# Mutating an antibody Fv against an HxlR-type helix-turn-helix protein

The binder covers a mixed surface on an HTH hxlR-type domain-containing protein from Stappiaceae. Helices present hydrophobic side chains among acidic ones, while neighboring strands and loops add a tyrosine and charges of both signs.

Target sequence: MDTVRKSGPKLVKDVYGCHPGCAVEAALSLIDGKWKGVILFLLMEKEVMRFNEFQKALPDITQRILTAQLRSMEADGLIVRTVYPVVPPKVEYQLTDLGVSLSPVVKALARWGNENKTLWPKGFKRDSHLQQAG

Starting Fv: VH: QVQLVQSGAEVKKPGASVKVSCKGSGYTIEYRYTHWVRQAPGQRLEWIGEINPGLDKIKYNQKFKGRVTLTVDISASTAYMELSSLRSEDTAVYYCARAKSGGYYIFDIWGQGTLVTVSS VL: DVVMTQSPLSLPVTPGEPASISCRSSQSFVDDDSQQRLNWYLQKPGQSPQLLIYGLSNRFSGVPDRFSGSGSGTDFTLKISRVEAEDVGVYYCMQILHSPLTFGQGTKVEIK

Computed backbone of the complex, before any changes:
């Protein structure tokens, strides 16, 4: 039913609502915001990551925000979440094949970013070691 | 229908090379790990290696490193395993297997196998 | 390499009776999440292997609930609550904890 809340953007609103950039808008909506592209990049490199490993790699992300990002990506079919039934529970994340299909997109973003470091936001230049990860 | 179809049986002499193909249909081979496993007569299954073109990752069982090459022709939807410097103990059935989405080491679809016989 | 040792290697069974296959690793799966690094495959006569159980205890799609997997540490078990004629073949455990991935020797299940 059309009343179900969406977890991501729709490609078509109604019969006439799609503009020439709709494909780009739809793709960006799946990886939008500060963190989803970075999470995909980490999973491309590390293949399997636990929640704590994301926190170590991304020290500025809060636990609440990381949880929301991962939940959204799982709902969009980009990652699989595996819960181990232990105390305390251990959780791992991996890319689906749909998530892997975004690899050329994420790599292109990283390449462009690395080629344009003089344009980076001011806060990004405080830790030069992060600039080598791309 | 998802399936993996391998090339036919081969007979080789010691010192030669063999290249086994594995055509995947019903899915996008680029975004999945393809694994290679062999089974010598009466022996256990033995893992050879893995390749995922979309992640740009390849890993080999160290036992075969230097003799095995894994490739994928994305446009042909075909994975290849080439084994060089063949010995009689390389006589085996060679299988390709697809990894489950989100389960890189869970082999959910297997090819039918390719018998490679190495004899003088 | 992690060595996986299965017992028994040959298991003649009567249809309708339970069967149990043991798989032991040369390295301990140190905690509960590492124990999820164990899969089971069945190779029926004349066929390629097929996935049966993944992640220690998860049945793959279409696998009957008479199959169950369990274990911890170095000791893992596949149980068949009531063996049927279609269950004949060779059962393999496989560890995915460490590279290279390694299989047990196989347990041949056959009807008496």
């Amino acid at each position: 039913m059309d009343t179900v809340r969406k977890s991501g953007p729709k490609l078509v609103k109604d019969v006439y609502g799609c503009h020439p950039g709709c494909a780009v808008e739809a793709a960006l909506s799946l990886i939008d915001g500060k963190w989803k592209g970075v999470i995909l990049f980490l999973l491309m490199e590390k293949e399997v990551m636990r929640f704590n490993e994301f926190q170590k790699a991304l020290p500025d992300i809060t636990q609440r925000i990381l949880t929301a990002q991962l939940r959204s990506m799982e709902a969009d079919g980009l990652i699989v979440r595996t819960v181990y039934p232990v105390v305390p529970p251990k959780v791992e994340y991996q890319l689906t094949d749909l998530g892997v299909s975004l690899s050329p997109v994420v790599k292109a973003l990283a390449r462009w970013g690395n080629e344009n470091k003089t344009l980076w936001p001011k806060g990004f230049k405080r830790d030069s070691h992060l600039q080598q990860a791309g | 229908q998802v399936q993996l179809v391998q090339s036919g049986a081969e007979v080789k002499k010691p010192g030669a090379s063999v290249k086994v193909s594995c055509k995947g249909s019903g899915y996008t081979i680029e975004y999945r790990y393809t694994h290679w496993v062999r089974q010598a007569p009466g022996q256990r299954l033995e893992w050879i290696g893995e390749i995922n073109p979309g992640l740009d990752k390849i890993k080999y069982n160290q036992k075969f490193k230097g003799r095995v090459t894994l490739t994928v022709d994305i446009s042909a939807s075909t994975a290849y395993m080439e084994l060089s410097s063949l010995r009689s103990e390389d006589t085996a059935v060679y299988y390709c297997a697809r990894a489950k989405s989100g389960g890189y080491y869970i082999f959910d679809i297997w090819g039918q196998g390719t018998l490679v016989t190495v004899s003088s | 390499d992690v060595v996986m040792t299965q017992s028994p290697l040959s298991l003649p069974v009567t249809p309708g009776e339970p069967a149990s296959i043991s798989c032991r690793s040369s390295q301990s799966f140190v905690d509960d999440d590492s124990q999820q690094r164990l899969n089971w495959y069945l190779q029926k006569p004349g066929q390629s292997p097929q996935l049966l159980i993944y992640g220690l205890s998860n049945r793959f799609s279409g696998v009957p609930d008479r199959f169950s997997g369990s274990g911890s540490g170095t000791d893992f078990t596949l149980k068949i609550s009531r063996v049927e004629a279609e269950d004949v073949g060779v059962y393999y455990c496989m560890q995915i904890l460490h590279s290279p991935l390694t299989f047990g020797q196989g347990t041949k299940v056959e009807i008496k």

Numbering is sequential along each chain and follows no antibody scheme. All structures here are computational predictions, and all outcomes come from scoring their interfaces, not from measurement. Each variant is compared with the parent sequence, the best design up to that point.

## Heavy N52F + light D31E

Heavy N52, in CDR-H2, grazes target V100, and light D31, in CDR-L1, grazes target K90. Enlarging both is predicted to be strongly deleterious. The complex cannot be modelled reliably, so contacts offer no explanation.

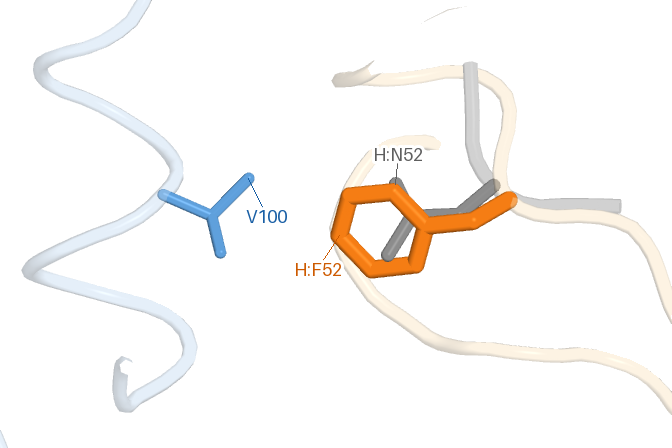
Heavy N52F, with the old side chain gray, the new one orange and target V100 blue. Throughout, dashed lines are the polar contacts of just the one model drawn; the text goes by what most predictions agree on, which may be fewer bonds.

## Heavy Y104P + light Q36G

Heavy Y104, in CDR-H3, rests against target E47, and light Q36 against target Y84. With proline and glycine, predicted affinity is lower. Both replacements only brush the target, and heavy E50 approaches target E47, so lost packing and charge repulsion may both contribute.

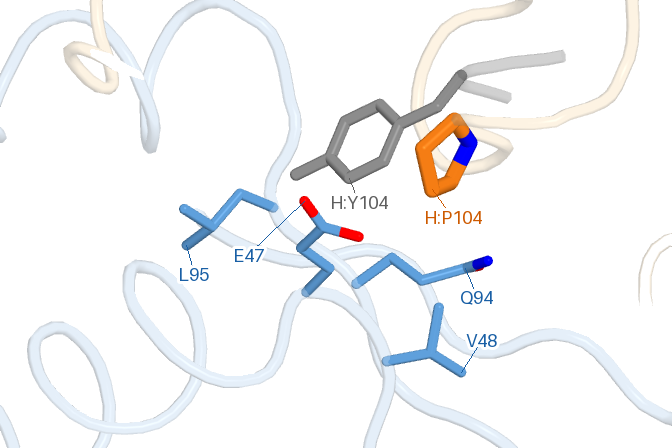
Heavy Y104P with target E47, V48, Q94 and L95.

## Heavy S101P + light Q36R

Heavy S101 hydrogen-bonds to the side chain and backbone of target D97, while light Q36 lies on target Y84. This variant is inferior by the score. Arginine keeps the Y84 contact, but proline, lacking a hydrogen-bond donor, leaves D97, which may explain the decline.

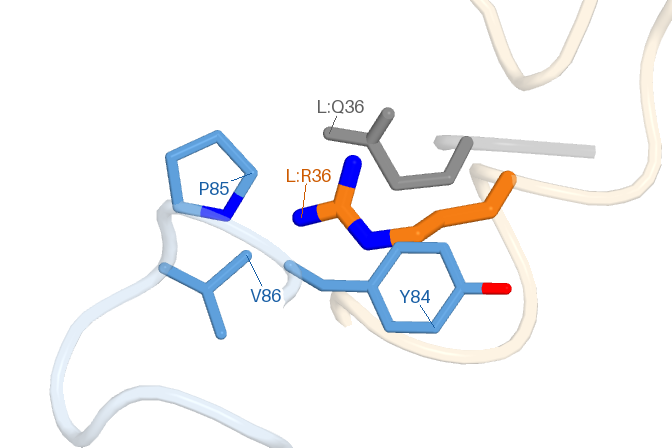
Light Q36R with target Y84, P85 and V86.

## Light Q35I + R37K

In CDR-L1, light Q35 has no stable contact, whereas light R37 hydrogen-bonds to target Y84 and forms a salt bridge with target E92. The pair is predicted to be beneficial and enters the parent sequence. Isoleucine settles against target Y84 and K90, and lysine keeps the bridge while leaning on Y84. Added nonpolar contact around the ring is the likely gain.

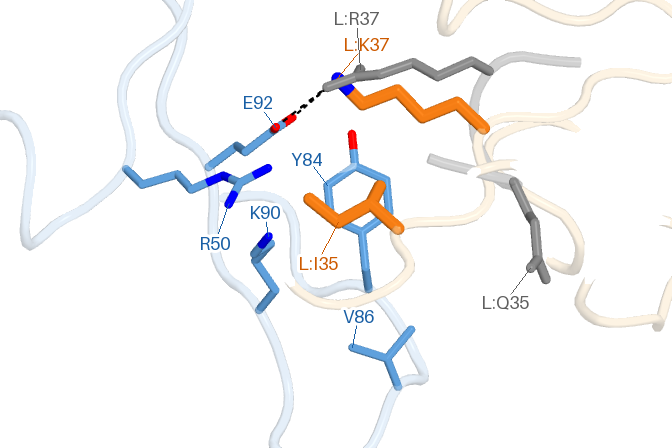
Light Q35I + R37K with target Y84, K90 and E92.

## Heavy Y104L + light I35S

Heavy Y104 now lies against target E47 and Q94, and light I35 against target Y84 and K90. The change is predicted to be neutral, and the parent sequence stays. Serine loses its hold, but heavy L104 and G102 make backbone hydrogen bonds with target Q94 and L95, respectively, perhaps compensating.

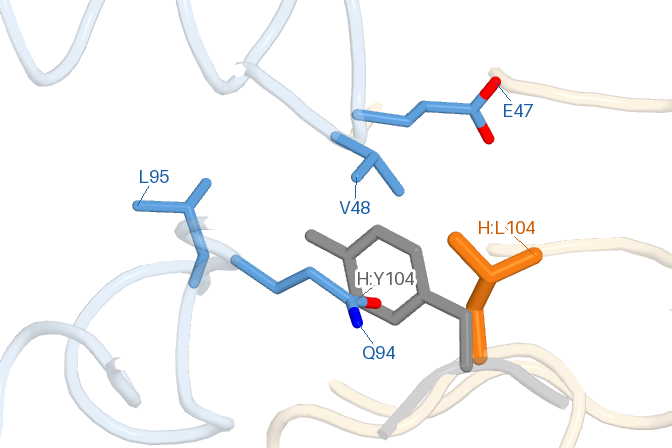
Heavy Y104L with target E47, V48, Q94 and L95.

## Heavy L55I + heavy S101I + light K37R

Heavy L55 covers target M44 and V100, heavy S101 bonds to target D97, and light K37 meets target Y84 and E92. Predicted affinity is far lower for this variant. No trustworthy pose emerges; branched isoleucines might fit poorly against the helices, but no mutation can be singled out.

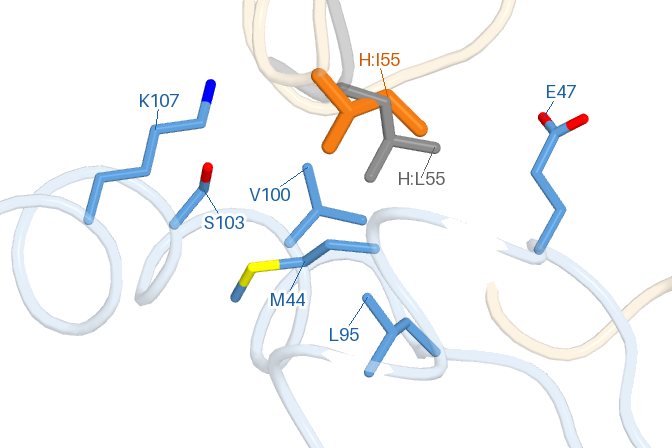
Heavy L55I laid onto the parent's pose, with target M44, L95 and V100.

## Light D32W

Light D32 forms a salt bridge with target R50. Tryptophan here is predicted to be harmful. It makes a backbone hydrogen bond to target K90, which apparently cannot replace the charge pair, and heavy E50 again nears target E47.

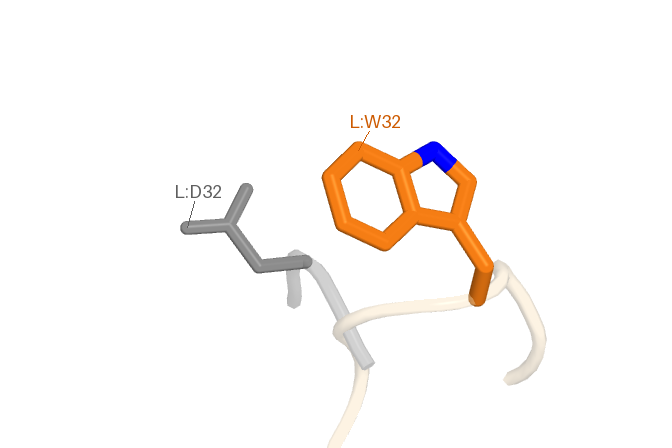
Light D32W with the old binder laid onto the new pose and no target residue close enough to draw.

## Heavy Y31K + S101L + Y104R

Heavy Y31, in CDR-H1, lies across target D97, V100 and S101. Heavy S101 also engages D97, and heavy Y104 touches target E47 and Q94. The variant is far inferior by the score. Its pose is uncertain, but the result suggests that positive charge near acidic residues need not repay the loss of aromatic packing and hydrogen bonds.

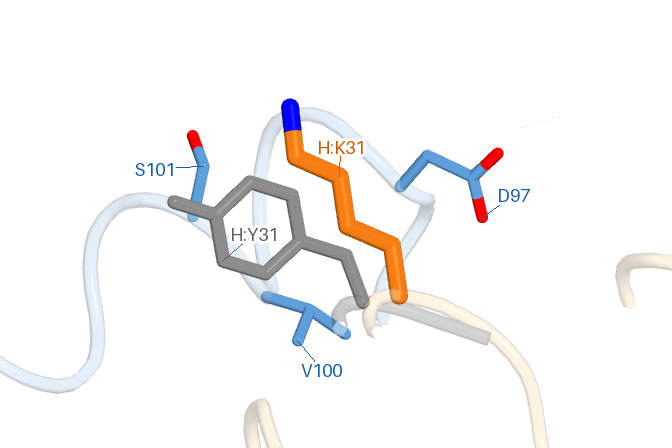
Heavy Y31K with target D97, V100 and S101.

## Heavy Y105R + light D31S + light K37R

Neither heavy Y105 nor light D31 has a lasting contact, while light K37 engages target Y84 and E92. Predicted affinity is higher, and all three mutations are carried forward.

The restored light R37 keeps the E92 bridge, and the other two remain unengaged. Elsewhere, heavy Y33 gains packing and heavy K57 a salt bridge with target E47, and the heavy G103 backbone bonds to target T82. Heavy S101 releases target D97, and heavy Y104 leaves E47. The benefit seems indirect, arising from resettled loops.

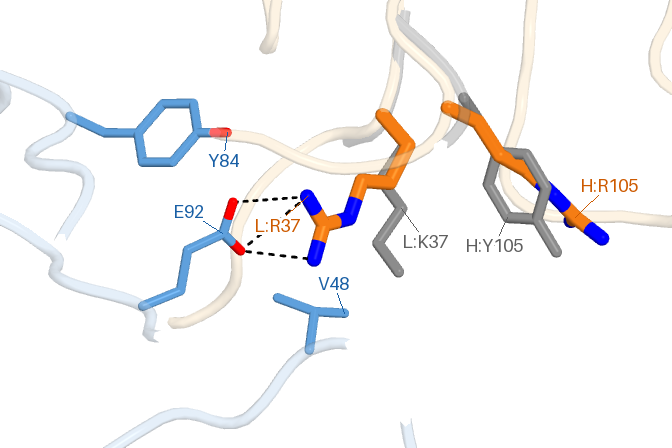
Light K37R + heavy Y105R with target V48, Y84 and E92, the old binder laid onto the new pose.

## Heavy Y31N + heavy G102S + light D33Q

Heavy Y31 covers target D97, V100 and S101, heavy G102 skims target V80, T82 and Q94, and light D33 makes backbone hydrogen bonds with target R50 and K90. The combination is predicted to be very harmful. Asparagine retains the tyrosine's partners and serine reaches V80, but glutamine loses the bonds. Heavy G103 also leaves T82 and light I35 leaves target Y84, suggesting a loosened grip on the strands.

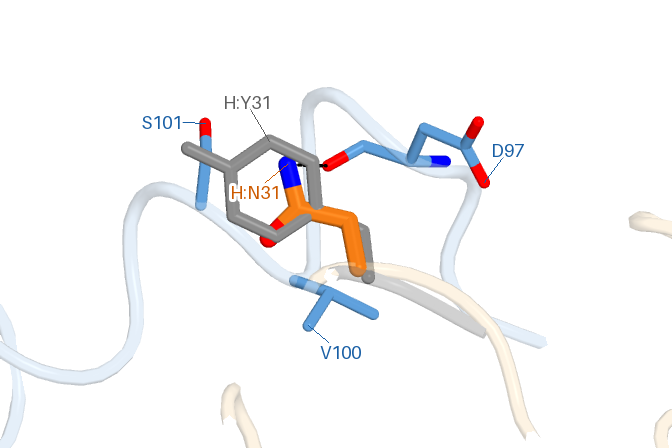
Heavy Y31N with target D97, V100 and S101.

## Heavy Y31N + heavy K57I + light R37N

Heavy Y31 sits on the target helix around V100, heavy K57 bonds to the target E45 backbone and pairs with E47, and light R37 pairs with target E92. Replacing them gives much lower predicted affinity. There is no dependable pose, though removing the positive partners of these glutamates is a plausible cause.

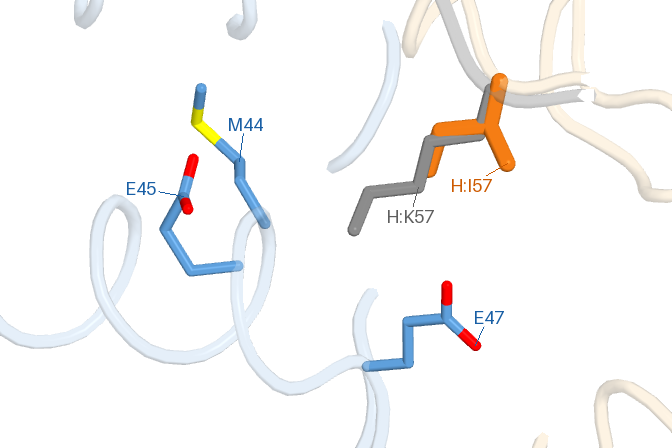
Heavy K57I laid onto the parent's pose, with target M44, E45 and E47.

## Heavy G103H + Y104F

The heavy G103 backbone bonds to target T82 and Q94, and heavy Y104 rests on target V48. By the score, this variant is greatly inferior. Histidine still bonds to T82, while phenylalanine contacts target E47, V100 and Q94. Light D33 loses target R50 and nears the like-charged target E92, but the contacts hardly explain so large a drop.

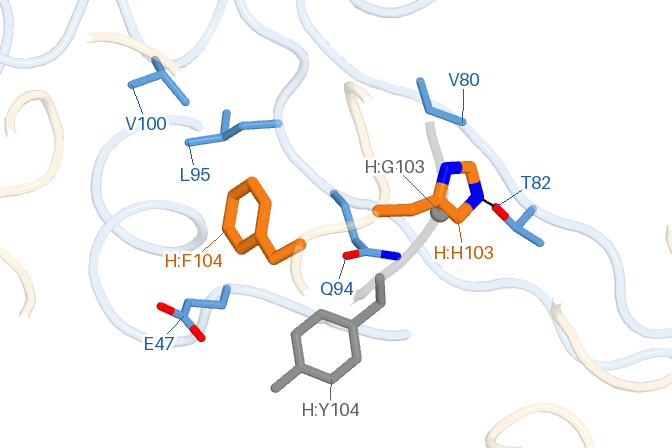
Heavy G103H + Y104F with target E47, T82, Q94 and V100, the old binder laid onto the new pose.

## Heavy R32K + light D32W

Heavy R32 both packs against target D97 and forms a salt bridge with it, whereas light D32 now only grazes target K90. These mutations are predicted to be severely deleterious. Lysine keeps the bridge without the packing, tryptophan finds no stable partner, and heavy G103 loses target T82. Arginine's flat group may matter, but the tryptophan was also unfavorable alone.

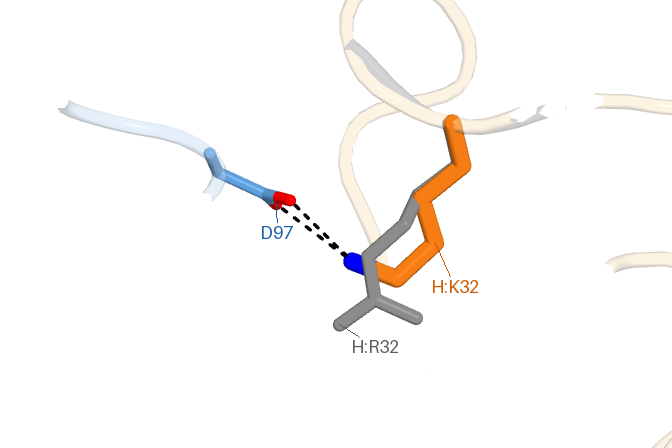
Heavy R32K with target D97.

## Heavy N52I

Heavy N52 makes only glancing contact with target V100. Isoleucine is predicted to be harmless but no better, and is not kept. Heavy K57 gains a bond to the target M44 backbone, while the isoleucine remains peripheral, probably burying too little surface to help.

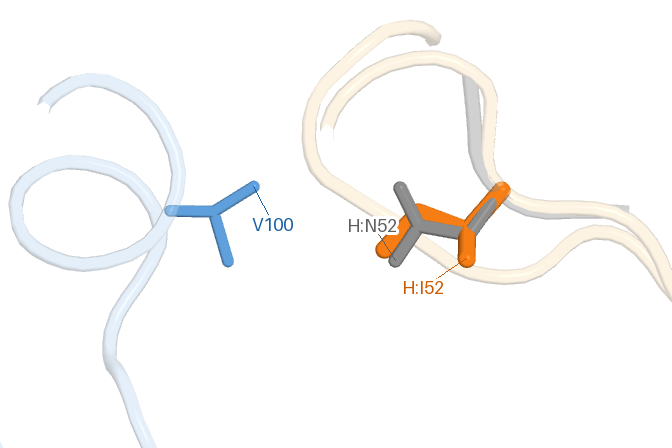
Heavy N52I with target V100.

## Heavy S101Y + G103R + Y104L

Heavy S101 skims target V80, heavy G103 bonds to target T82 and Q94, and heavy Y104 touches target V48. Predicted affinity falls steeply. Tyrosine now engages V80 and Q94, leucine meets Q94, and arginine lies against target E47 and V48 without glycine's backbone bonds. As with histidine, a bulky side chain may disturb a loop shape that glycine allows.

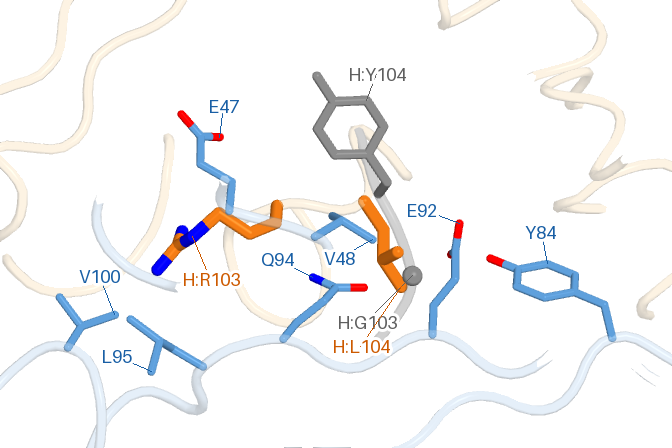
Heavy G103R + Y104L with target E47, V48 and Q94, the old binder laid onto the new pose.

## Light I96A

Light I96, in CDR-L3, has no persistent target contact. Trimming it to alanine is predicted to be helpful, and the mutation is kept. Alanine is likewise unengaged, but heavy Y104 now packs against and hydrogen-bonds to target E47. The smaller side chain may give CDR-H3 room to settle.

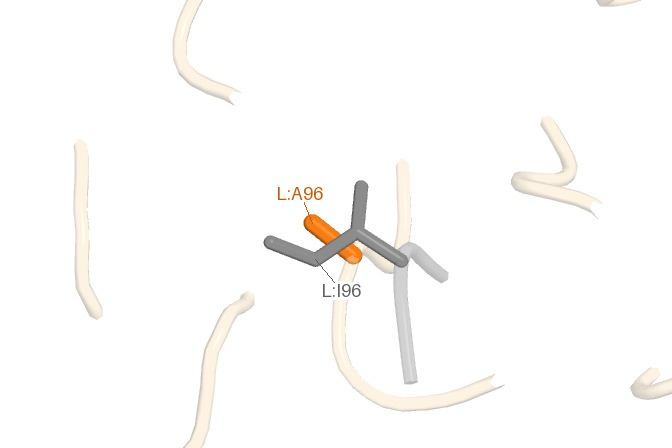
Light I96A, with no target residue close enough to draw.

## What the predictions favor

The best design carries heavy Y105R and light D31S + Q35I + I96A. Its modelled interface is confident, and its predicted affinity is far higher than the starting Fv's.

Final Fv: VH: QVQLVQSGAEVKKPGASVKVSCKGSGYTIEYRYTHWVRQAPGQRLEWIGEINPGLDKIKYNQKFKGRVTLTVDISASTAYMELSSLRSEDTAVYYCARAKSGGYRIFDIWGQGTLVTVSS VL: DVVMTQSPLSLPVTPGEPASISCRSSQSFVSDDSIQRLNWYLQKPGQSPQLLIYGLSNRFSGVPDRFSGSGSGTDFTLKISRVEAEDVGVYYCMQALHSPLTFGQGTKVEIK

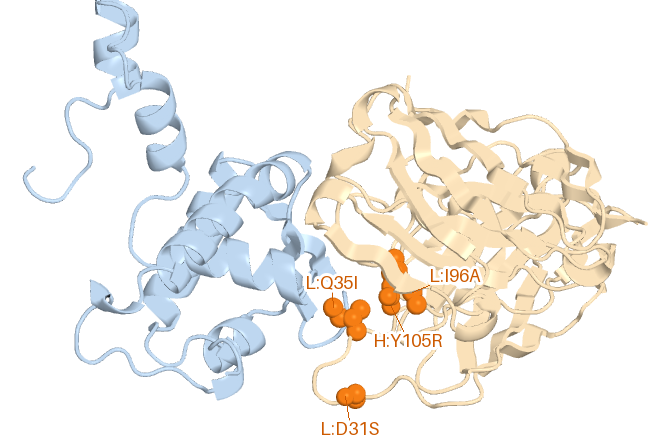
The final complex, with the target pale blue, the binder pale orange and side chains that differ from the start as orange spheres.

On the helices, the predictions favor aromatic heavy Y31 over target V100 and aliphatic heavy L55 against target M44 and V100. The target's acids suit positive partners: heavy R32 for D97, heavy K57 for E47, and arginine or lysine at light 37 for E92. Heavy Y33 and Y104 add packing and hydrogen bonds at E47. On the strands, the favored design places hydrophobic light I35 against target Y84 and K90, and keeps heavy G102 and G103, whose backbone reaches target Q94 and T82.

The predictions disfavor proline at heavy 101 or 104, bulk at heavy 103, tryptophan at light 32 and removal of the positive partners, although most of these changes come only in combination. Positions without direct contact also deserve attention, since a small residue at light 96 appears to improve how another loop meets the target.